# An antibody Fv against a DUF6566 protein

The target was a DUF6566 domain-containing protein from Burkholderiaceae, possibly a single domain of it.

Target sequence: MKTIRYRGYDIQPDCPYFDDIRRWGVRCLIRRSGHDGPQPEPATSQEFFGTEQEAIAAGIECARAMIDGHLDRGTGALVNLERF

Starting antibody Fv: VH: QVQLQQSDAELVKPGASVKISCKASGYIFIVLYMHWAKQKPEQGLEWIGYISPFTGRTKYNEKFKGKATLTADKSSSTAYMQLNSLTSEDSAVYFCKREDGDHWGQGTTLTVSS VL: DIQMTQSPASLSVSVGETVTITCRASENIDNDLAWYQQKQGKSPQLLVYAANKLFDGVPSRFSGSGSGTQYSLKINSLQSEDFGSYYCQHEYDYPYTFGGGTRLEIK

Here is the predicted structure of the unmutated complex.
Amino acid sequence: MKTIRYRGYDIQPDCPYFDDIRRWGVRCLIRRSGHDGPQPEPATSQEFFGTEQEAIAAGIECARAMIDGHLDRGTGALVNLERF
Amino acid sequence: QVQLQQSDAELVKPGASVKISCKASGYIFIVLYMHWAKQKPEQGLEWIGYISPFTGRTKYNEKFKGKATLTADKSSSTAYMQLNSLTSEDSAVYFCKREDGDHWGQGTTLTVSS
Amino acid sequence: DIQMTQSPASLSVSVGETVTITCRASENIDNDLAWYQQKQGKSPQLLVYAANKLFDGVPSRFSGSGSGTQYSLKINSLQSEDFGSYYCQHEYDYPYTFGGGTRLEIK
């Protein structure tokens, strides 16, 4: 899935499909743009969607919210990406 | 393959409103924010704001709050910008663009004539 | 708001010359900067994103550089199709302001 750039971060959708419920879960991986850092930070939600495109859109919104919280309030796990 | 097709040029009177459309095709409409920009003749570009087609959430440049209203219709893959209380200062070319700037609409010329 | 100061405002040059256009941000933008080319009567076209990453299909004579508050677009060995207007835009924080533009004209 194509990486999306948002406010200096790269967001890579990584939504799993669950065969037993026939639904897509919500997950994206966040990396600092231009960094060779080894470990992305996940953005997840407990929602499930019937289509992949909805799950991807929801995952990107979760990632954007994490990025906004980090940049605007200085909180959350994305501080781990800044220490390299 | 990706296309952003904007509505035709508008000629309107001061005080009127206009609604400019931007129809998207060739990609998943709800995944990317749609941004809008203004360009007056022989002047630079101004960022107006964006809309999330997925949630309907918007962000505006403070300069355009109250002037512009952004909406999106998932079912038609179309983003809209309404401009209110038009004056000659609103005469410009208006562009929609995808979030990363890789695709722009062709522009919609708005002329506000007294 | 983050102000983007772009220079020069205009430039007359000949085909084959090398040109550098600069943008200065009023505060750090962490390489979150794009460069656009706009031909008369057309939409802007993306050249460079993330300060120094060349967009697909853009000729290698274009390059971006800089960090912090200082950024440049360089055009090596100008071609006739390179004349037009150039704009920088930061994408670091809202509003996503543009530079004032550079008009590149044939001498």
């Amino acid at each position: 899935m194509k990486t999306i750039r948002y406010r200096g971060y790269d967001i890579q959708p990584d939504c799993p499909y669950f065969d037993d419920i026939r639904r897509w879960g919500v997950r994206c991986l966040i990396r600092r743009s231009g960094h060779d850092g080894p470990q992305p930070e996940p953005a997840t939600s407990q929602e499930f969607f019937g289509t992949e495109q909805e799950a991807i859109a929801a995952g990107i919104e979760c990632a954007r919210a994490m990025i906004d919280g980090h940049l605007d309030r200085g909180t959350g796990a994305l501080v781990n990406l800044e220490r390299f | 393959q990706v296309q952003l097709q904007q509505s035709d040029a508008e000629l309107v009177k001061p005080g009127a409103s206009v609604k400019i459309s931007c129809k998207a095709s060739g990609y998943i409409f709800i995944v990317l924010y749609m941004h809008w920009a203004k360009q007056k003749p022989e002047q630079g570009l101004e960022w107006i704001g964006y809309i999330s087609p997925f949630t309907g959430r918007t962000k505006y440049n403070e300069k355009f709050k109250g002037k512009a209203t952004l909406t999106a219709d998932k079912s038609s893959s179309t983003a809209y910008m309404q401009l209110n209380s038009l004056t000659s200062e609103d005469s410009a070319v208006y562009f929609c663009k995808r979030e990363d700037g890789d695709h722009w609409g062709q522009g919609t010329t708005l002329t506000v004539s007294s | 708001d983050i102000q983007m100061t772009q220079s020069p405002a205009s430039l007359s040059v000949s085909v084959g010359e090398t040109v550098t256009i600069t943008c200065r941000a009023s505060e750090n933008i962490d390489n979150d900067l794009a460069w656009y080319q706009q031909k008369q009567g057309k939409s802007p076209q993306l050249l460079v994103y993330a300060a120094n990453k060349l967009f697909d299909g853009v000729p290698s004579r274009f390059s971006g550089s800089g960090s912090g508050t200082q950024y440049s677009l360089k055009i090596n060995s100008l071609q006739s199709e390179d004349f037009g207007s150039y704009y920088c835009q930061h994408e670091y924080d809202y509003p996503y302001t543009f530079g004032g533009g550079t008009r590149l004209e044939i001498k």

All structures and binding outcomes here were predicted, and none was checked by experiment. Residues are numbered sequentially along each chain, not by an antibody convention.

The starting design straddled a helix and a strand of the target. Heavy-chain CDR-H1 and CDR-H2 lay along the helix from Gln53 to Arg64, with heavy-chain Tyr33 and Ser52 hydrogen bonded to target Glu61. In CDR-H3, Glu99 formed a salt bridge with target Arg64. The light chain brought acidic residues and tyrosines to target Arg5, Tyr6 and Arg7, where the strand ran into a loop.

## 1. Heavy-chain E99Y

Heavy-chain E99Y, in CDR-H3, was predicted to weaken binding. The tyrosine rested on target Arg5 and hydrogen bonded to its backbone, but the salt bridge to target Arg64 was lost. The charge pair was apparently worth more.

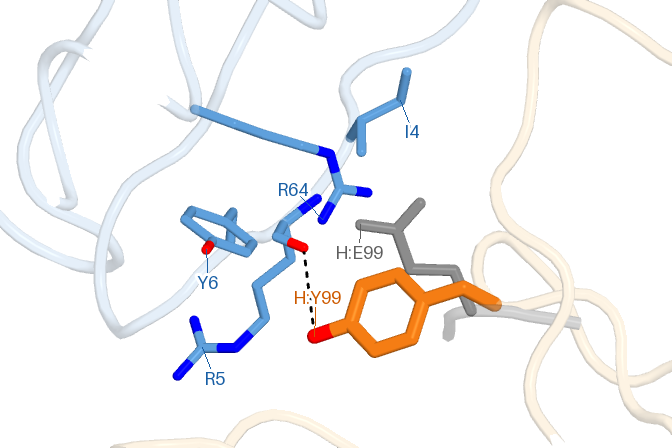
Heavy-chain E99Y is shown with the old side chain gray, the new one orange, and target Ile4, Arg5, Tyr6 and Arg64 blue. Throughout, dashed lines are the polar contacts of just the one model drawn; only those that persist from model to model count as bonds in the text.

## 2. Heavy-chain V31Y

Computed binding went up with heavy-chain V31Y, in CDR-H1. Valine had touched only target Ile56, whereas tyrosine spread across Gln53, Ile56, Ala57 and Ile60, and its backbone hydrogen bonded to Arg64. Covering successive helical turns probably outweighed the contacts lost between heavy-chain Ile30 and target Glu54, and between heavy-chain Phe54 and target Phe49. This design became the parent sequence, the basis for further replacements.

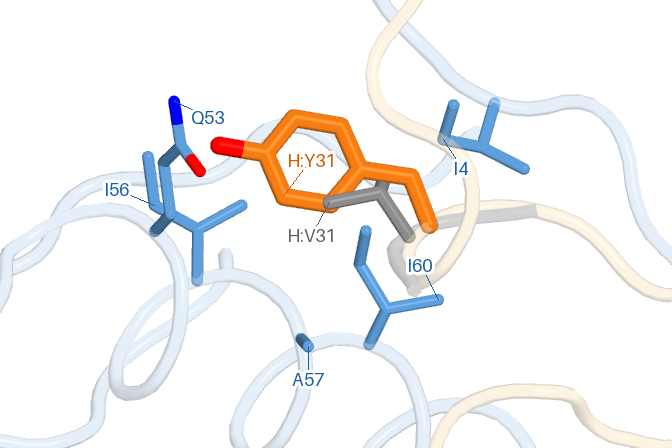
Heavy-chain V31Y is shown with target Gln53, Ile56, Ala57 and Ile60.

## 3. Heavy-chain D100N

Heavy-chain D100N, in CDR-H3, was predicted to be helpful and joined the parent sequence. Aspartate had bonded to target Arg5 through its own backbone. Asparagine lay against Arg5 and hydrogen bonded to that residue's backbone, plausibly because an amide can donate a hydrogen bond where a carboxylate cannot. The gain came even though heavy-chain Tyr33 lost its bond to target Glu61.

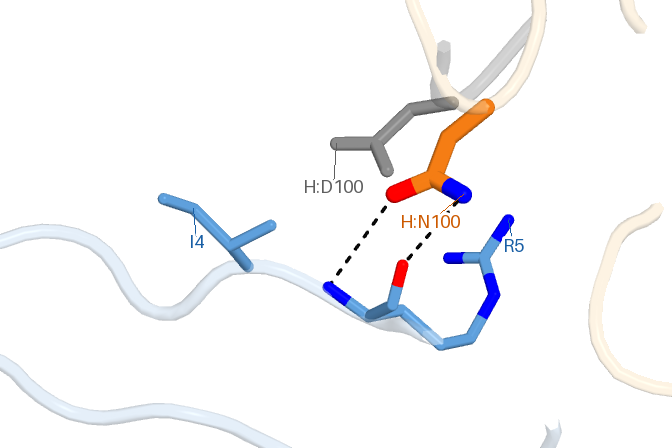
Heavy-chain D100N appears beside target Ile4 and Arg5.

## 4. Light-chain E91I

Computed binding fell sharply with light-chain E91I, in CDR-L3. In the parent sequence, the glutamate only grazed target Arg5 and Arg7. Isoleucine grazed Arg7 alone, and light-chain Asp32 stopped packing against that arginine. Such small contact changes hardly explained the loss, although removing a negative charge near these arginines may have mattered.

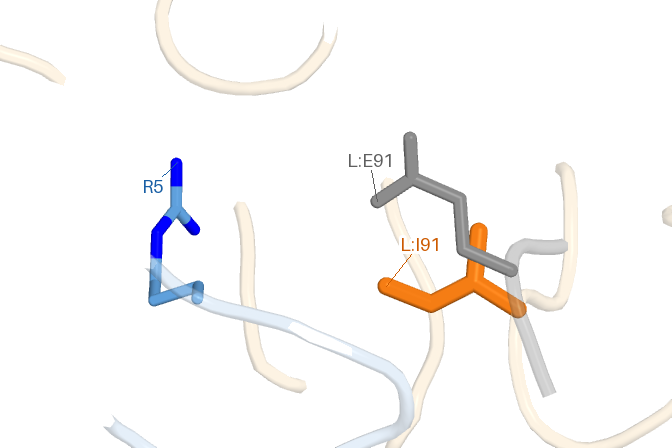
Light-chain E91I is drawn with target Arg5.

## 5. Heavy-chain D102Y

The CDR-H3 replacement D102Y was predicted to be harmful. Neither residue made lasting contact with the target, though light-chain Asp32 again lost its packing against target Arg7. The effect was presumably indirect.

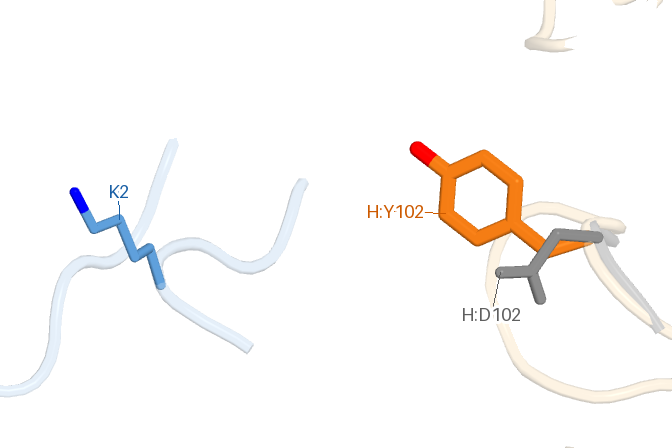
Heavy-chain D102Y is shown with target Lys2.

## 6. Light-chain Y96H

Light-chain Y96H, in CDR-L3, was predicted to be harmless but brought no clear gain, so it was not kept. Tyrosine had brushed target Tyr6 and Arg7, while histidine made no steady contact. Heavy-chain Tyr33 recovered its hydrogen bond to target Glu61. These changes were either minor or offset one another.

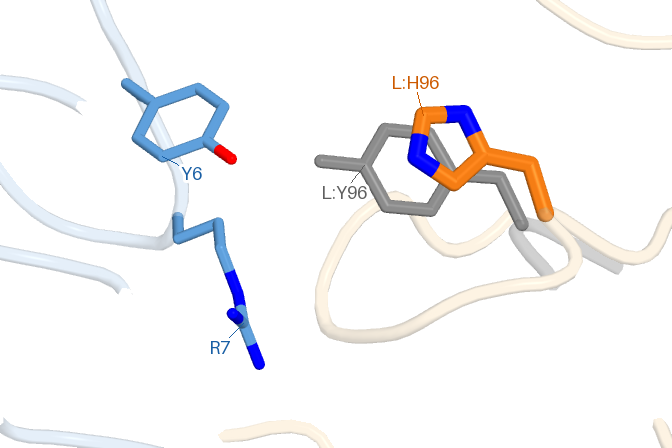
Light-chain Y96H appears with target Tyr6 and Arg7.

## 7. Heavy-chain Y31G

Computed binding went down with heavy-chain Y31G. Lacking a side chain, glycine only skimmed the helix that tyrosine had covered. Heavy-chain Ile30, Leu32 and Glu99 picked up contacts with target Glu54, Met1 and Ile4, respectively, but these seemingly could not replace the ring.

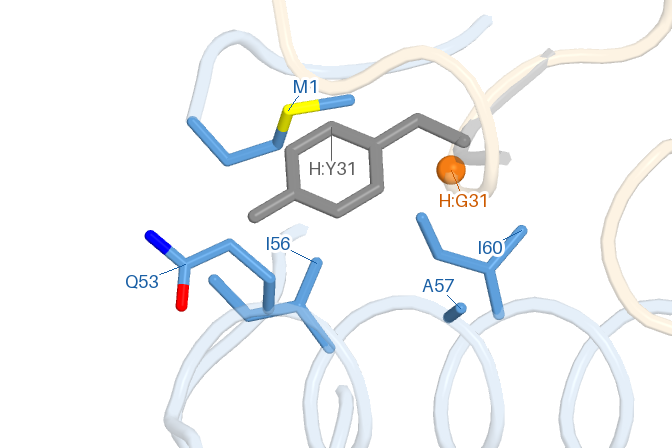
Heavy-chain Y31G is drawn with target Met1, Gln53, Ile56, Ala57 and Ile60.

## 8. Heavy-chain Y31L

Heavy-chain Y31L was predicted to weaken binding. Leucine kept target Ile56 and Ala57 but gave up Gln53, Ile60 and the backbone bond to Arg64. Gains elsewhere, including a salt bridge from heavy-chain Asp102 to target Lys2, did not compensate. Hydrophobicity alone appeared insufficient here.

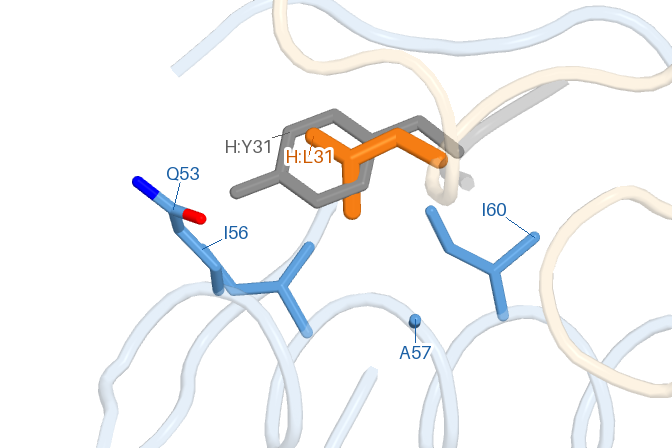
Heavy-chain Y31L is shown with target Gln53, Ile56, Ala57 and Ile60.

## 9. Heavy-chain Y31R

With heavy-chain Y31R, computed binding dropped steeply. Arginine reached target Ile56 and Ile60 but lost Gln53, Ala57 and the bond to Arg64. The cost of placing a charged group on a largely nonpolar patch may explain the size of the drop.

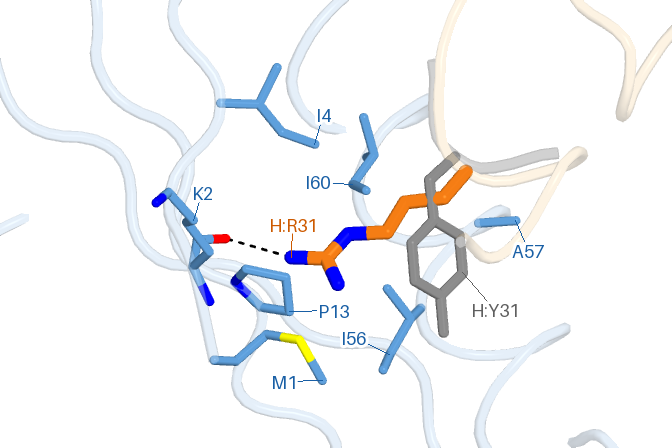
Heavy-chain Y31R appears with target residues including Ile4, Ile56, Ala57 and Ile60.

## 10. Heavy-chain S52F

Heavy-chain S52F, in CDR-H2, was predicted to be very harmful. Serine's hydrogen bond to target Glu61 gave way to packing against Ala57 and Glu61. Heavy-chain Thr55 lost touch with that glutamate, while heavy-chain Phe54 gained target Phe49 and Glu54. The ring probably crowded the carboxylate while depriving it of a polar partner.

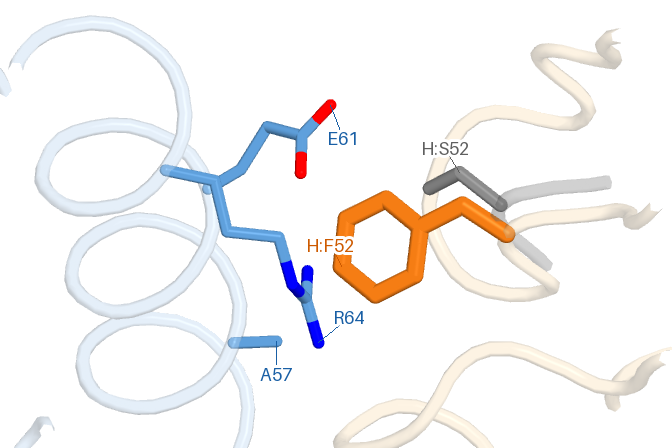
Heavy-chain S52F is drawn with target Ala57, Glu61 and Arg64.

## 11. Heavy-chain N100L

Heavy-chain N100L was predicted to weaken binding greatly. Leucine, similar in size to asparagine, lay against target Ile4 and Arg5, but its side chain could not hydrogen bond to the strand's backbone, which was the likely problem. Target Arg5 also gained a salt bridge to light-chain Asp32 and lost its packing with light-chain Tyr49.

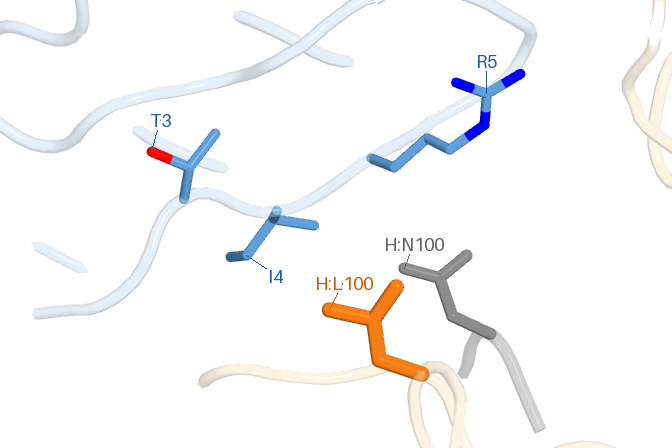
Heavy-chain N100L is shown beside target Thr3, Ile4 and Arg5.

## 12. Heavy-chain Y31M

Computed binding declined with heavy-chain Y31M. Methionine touched target Met1, Gln53 and Ile56 but let go of Ala57, Ile60 and Arg64. Heavy-chain Ile30 regained target Glu54 and heavy-chain Asp102 paired with target Lys2, yet a flexible chain seemed a poor substitute for a broad ring.

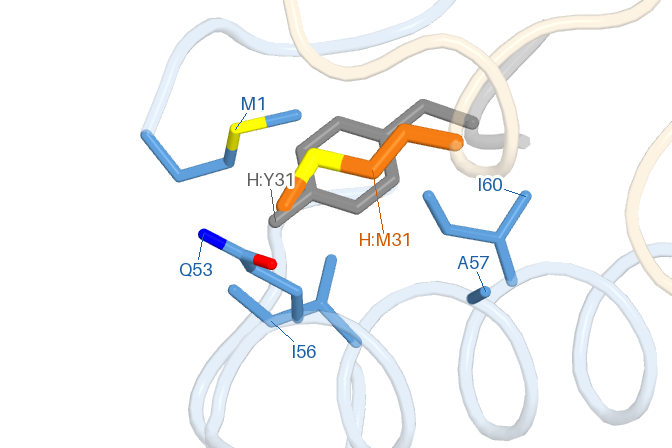
Heavy-chain Y31M appears with target Met1, Gln53, Ile56, Ala57 and Ile60.

## 13. Heavy-chain Y33F and D102S

Together, heavy-chain Y33F and D102S were predicted to be harmful. Phenylalanine leaned on target Arg64 as tyrosine had, and position 102 still had no steady partner. The contacts did not explain the loss, and neither replacement could be singled out.

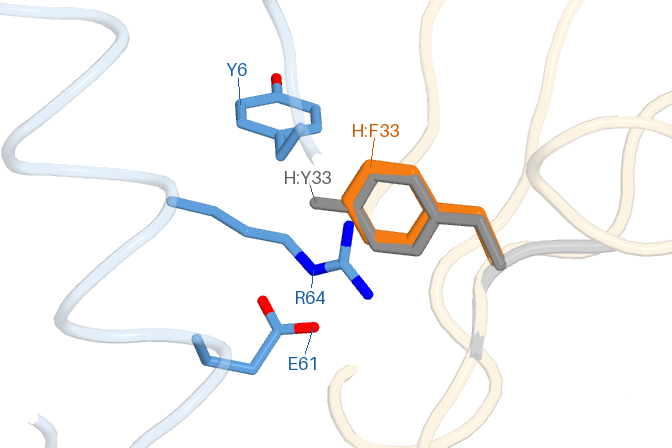
Heavy-chain Y33F is drawn with target Tyr6, Glu61 and Arg64.

## 14. Heavy-chain I30V and S52N

Combining heavy-chain I30V and S52N lowered computed binding. The shorter valine lost hold of target Ala57, while asparagine preserved the hydrogen bond to Glu61, and heavy-chain Asn100 gained contact with target Ile4. Either the lost packing or the extra bulk at position 52 could have been responsible.

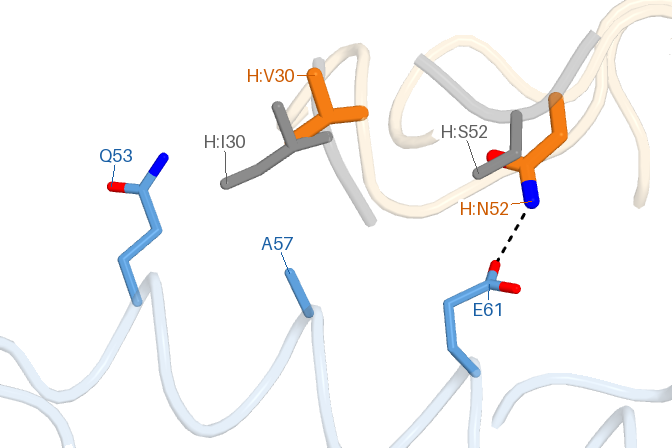
Heavy-chain S52N and I30V are shown with target Gln53, Ala57 and Glu61.

## 15. Heavy-chain L32Y and light-chain D30F

Heavy-chain L32Y with light-chain D30F was predicted to strengthen binding, and both entered the parent sequence. In CDR-H1, tyrosine sat against target Ile4 as leucine had. In CDR-L1, phenylalanine gave up aspartate's salt bridge to target Arg32 and found no stable contact. The contacts left the gain unexplained, and credit belonged only to the pair.

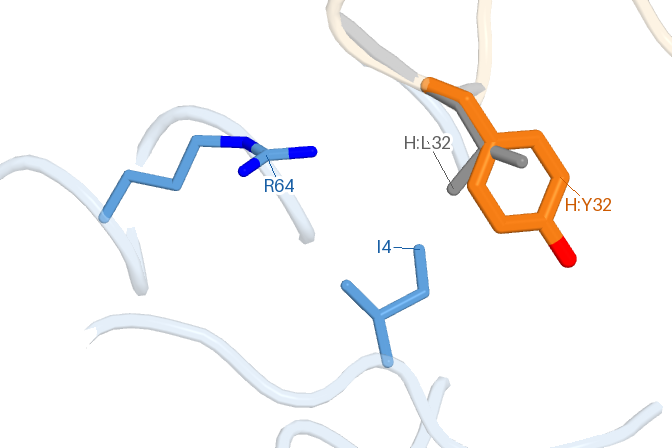
Heavy-chain L32Y appears with target Ile4 and Arg64.

## 16. Heavy-chain I28M and light-chain E91R

Heavy-chain I28M with light-chain E91R sent computed binding far down. Methionine retained the contact with target Gln53, and arginine, like glutamate, only brushed target Arg7. Elsewhere, heavy-chain Glu99 lost its salt bridge to target Arg64 and heavy-chain Asn100 its packing against target Arg5, although CDR-H2 gained contacts. Repulsion near the target's arginines would fit the E91I result, but this design did not separate the two replacements.

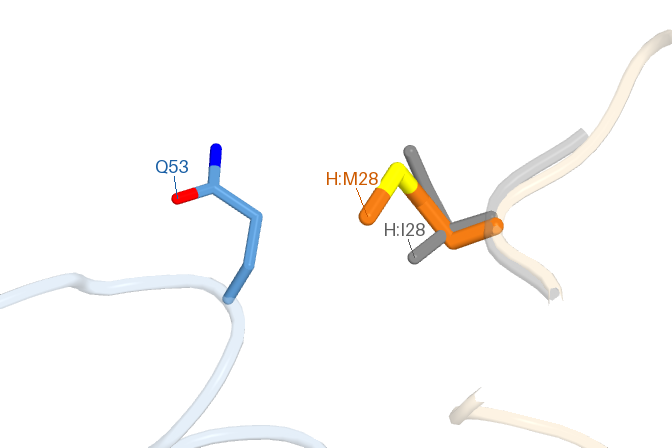
Heavy-chain I28M is drawn beside target Gln53.

## 17. Heavy-chain N100K

Heavy-chain N100K was predicted to be strongly harmful. Lysine kept target Ile4 but transferred its other packing and its hydrogen bond from Arg5 to Thr3. Heavy-chain Tyr31 also lost target Ile60, and heavy-chain Tyr33 lost target Tyr6. A long, positive side chain seemingly fitted poorly beside this basic stretch of the target.

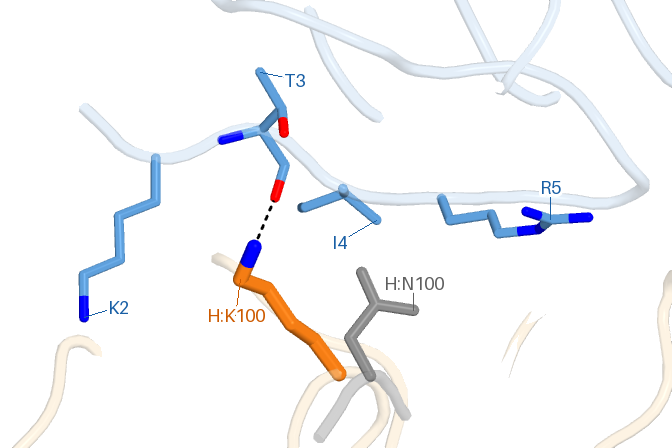
Heavy-chain N100K is shown with target Lys2, Thr3, Ile4 and Arg5.

## 18. Heavy-chain Y31F and light-chain Y92F

Heavy-chain Y31F with light-chain Y92F left computed binding about level, and neither was kept. Heavy-chain Phe31 covered target Met1, Gln53, Ile56, Ala57 and Ile60 as tyrosine had, though without the backbone bond to Arg64. Light-chain Phe92 kept its backbone bond to target Arg7 but lost Leu71. Unless opposing effects cancelled, both hydroxyl groups were dispensable.

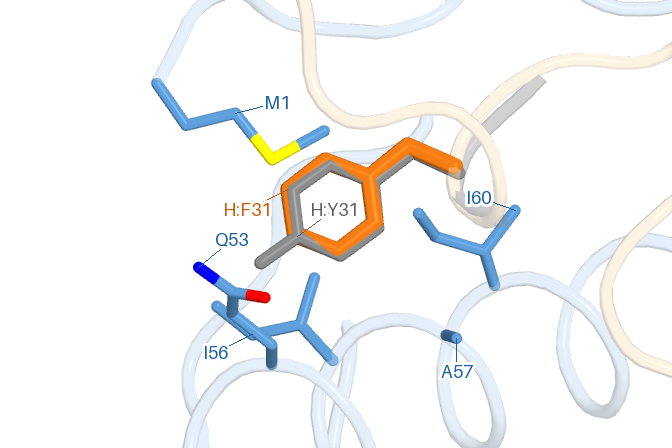
Heavy-chain Y31F appears with target Met1, Gln53, Ile56, Ala57 and Ile60.

## The final design and what the target wants

Design 15 was the best overall, carrying heavy-chain V31Y, L32Y and D100N with light-chain D30F. Its interface was modelled with confidence, and its predicted binding was far stronger than that of the starting design.

Final sequence: VH: QVQLQQSDAELVKPGASVKISCKASGYIFIYYYMHWAKQKPEQGLEWIGYISPFTGRTKYNEKFKGKATLTADKSSSTAYMQLNSLTSEDSAVYFCKRENGDHWGQGTTLTVSS VL: DIQMTQSPASLSVSVGETVTITCRASENIFNDLAWYQQKQGKSPQLLVYAANKLFDGVPSRFSGSGSGTQYSLKINSLQSEDFGSYYCQHEYDYPYTFGGGTRLEIK

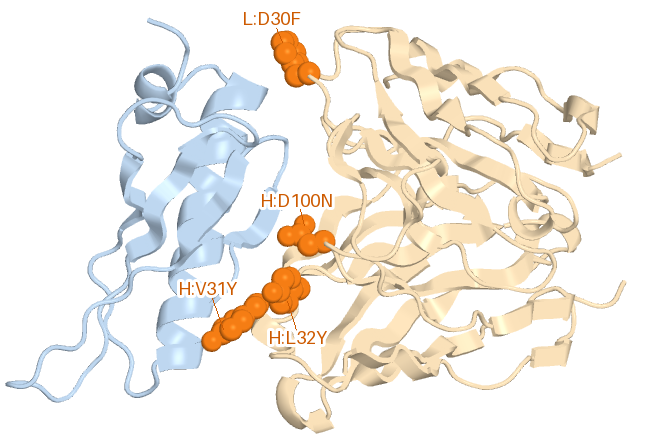
The final complex is shown with the target pale blue, the binder pale orange, and side chains that differ from the start as orange spheres.

On the target helix, the predictions favored an aromatic ring at heavy-chain position 31, broad enough to span Gln53, Ile56, Ala57 and Ile60. They also favored a small hydrogen-bonding residue at heavy-chain 52 for target Glu61, and glutamate at heavy-chain 99 for target Arg64. Along the strand, they preferred a compact, neutral amide at heavy-chain 100, bonded to the backbone of target Arg5, and glutamate at light-chain 91 near the target's arginines. Light-chain Asp32, Tyr49, Tyr92, Asp93 and Tyr94 completed the modelled hold on target Arg5 through Gly8, though their individual worth was not isolated.

The predictions argued most strongly against arginine at heavy-chain 31, a bulky ring at heavy-chain 52, leucine or lysine at heavy-chain 100, and removal of the acid at light-chain 91. They also favored keeping heavy-chain Asp102, a reminder that a residue with no steady contact is not necessarily free to change.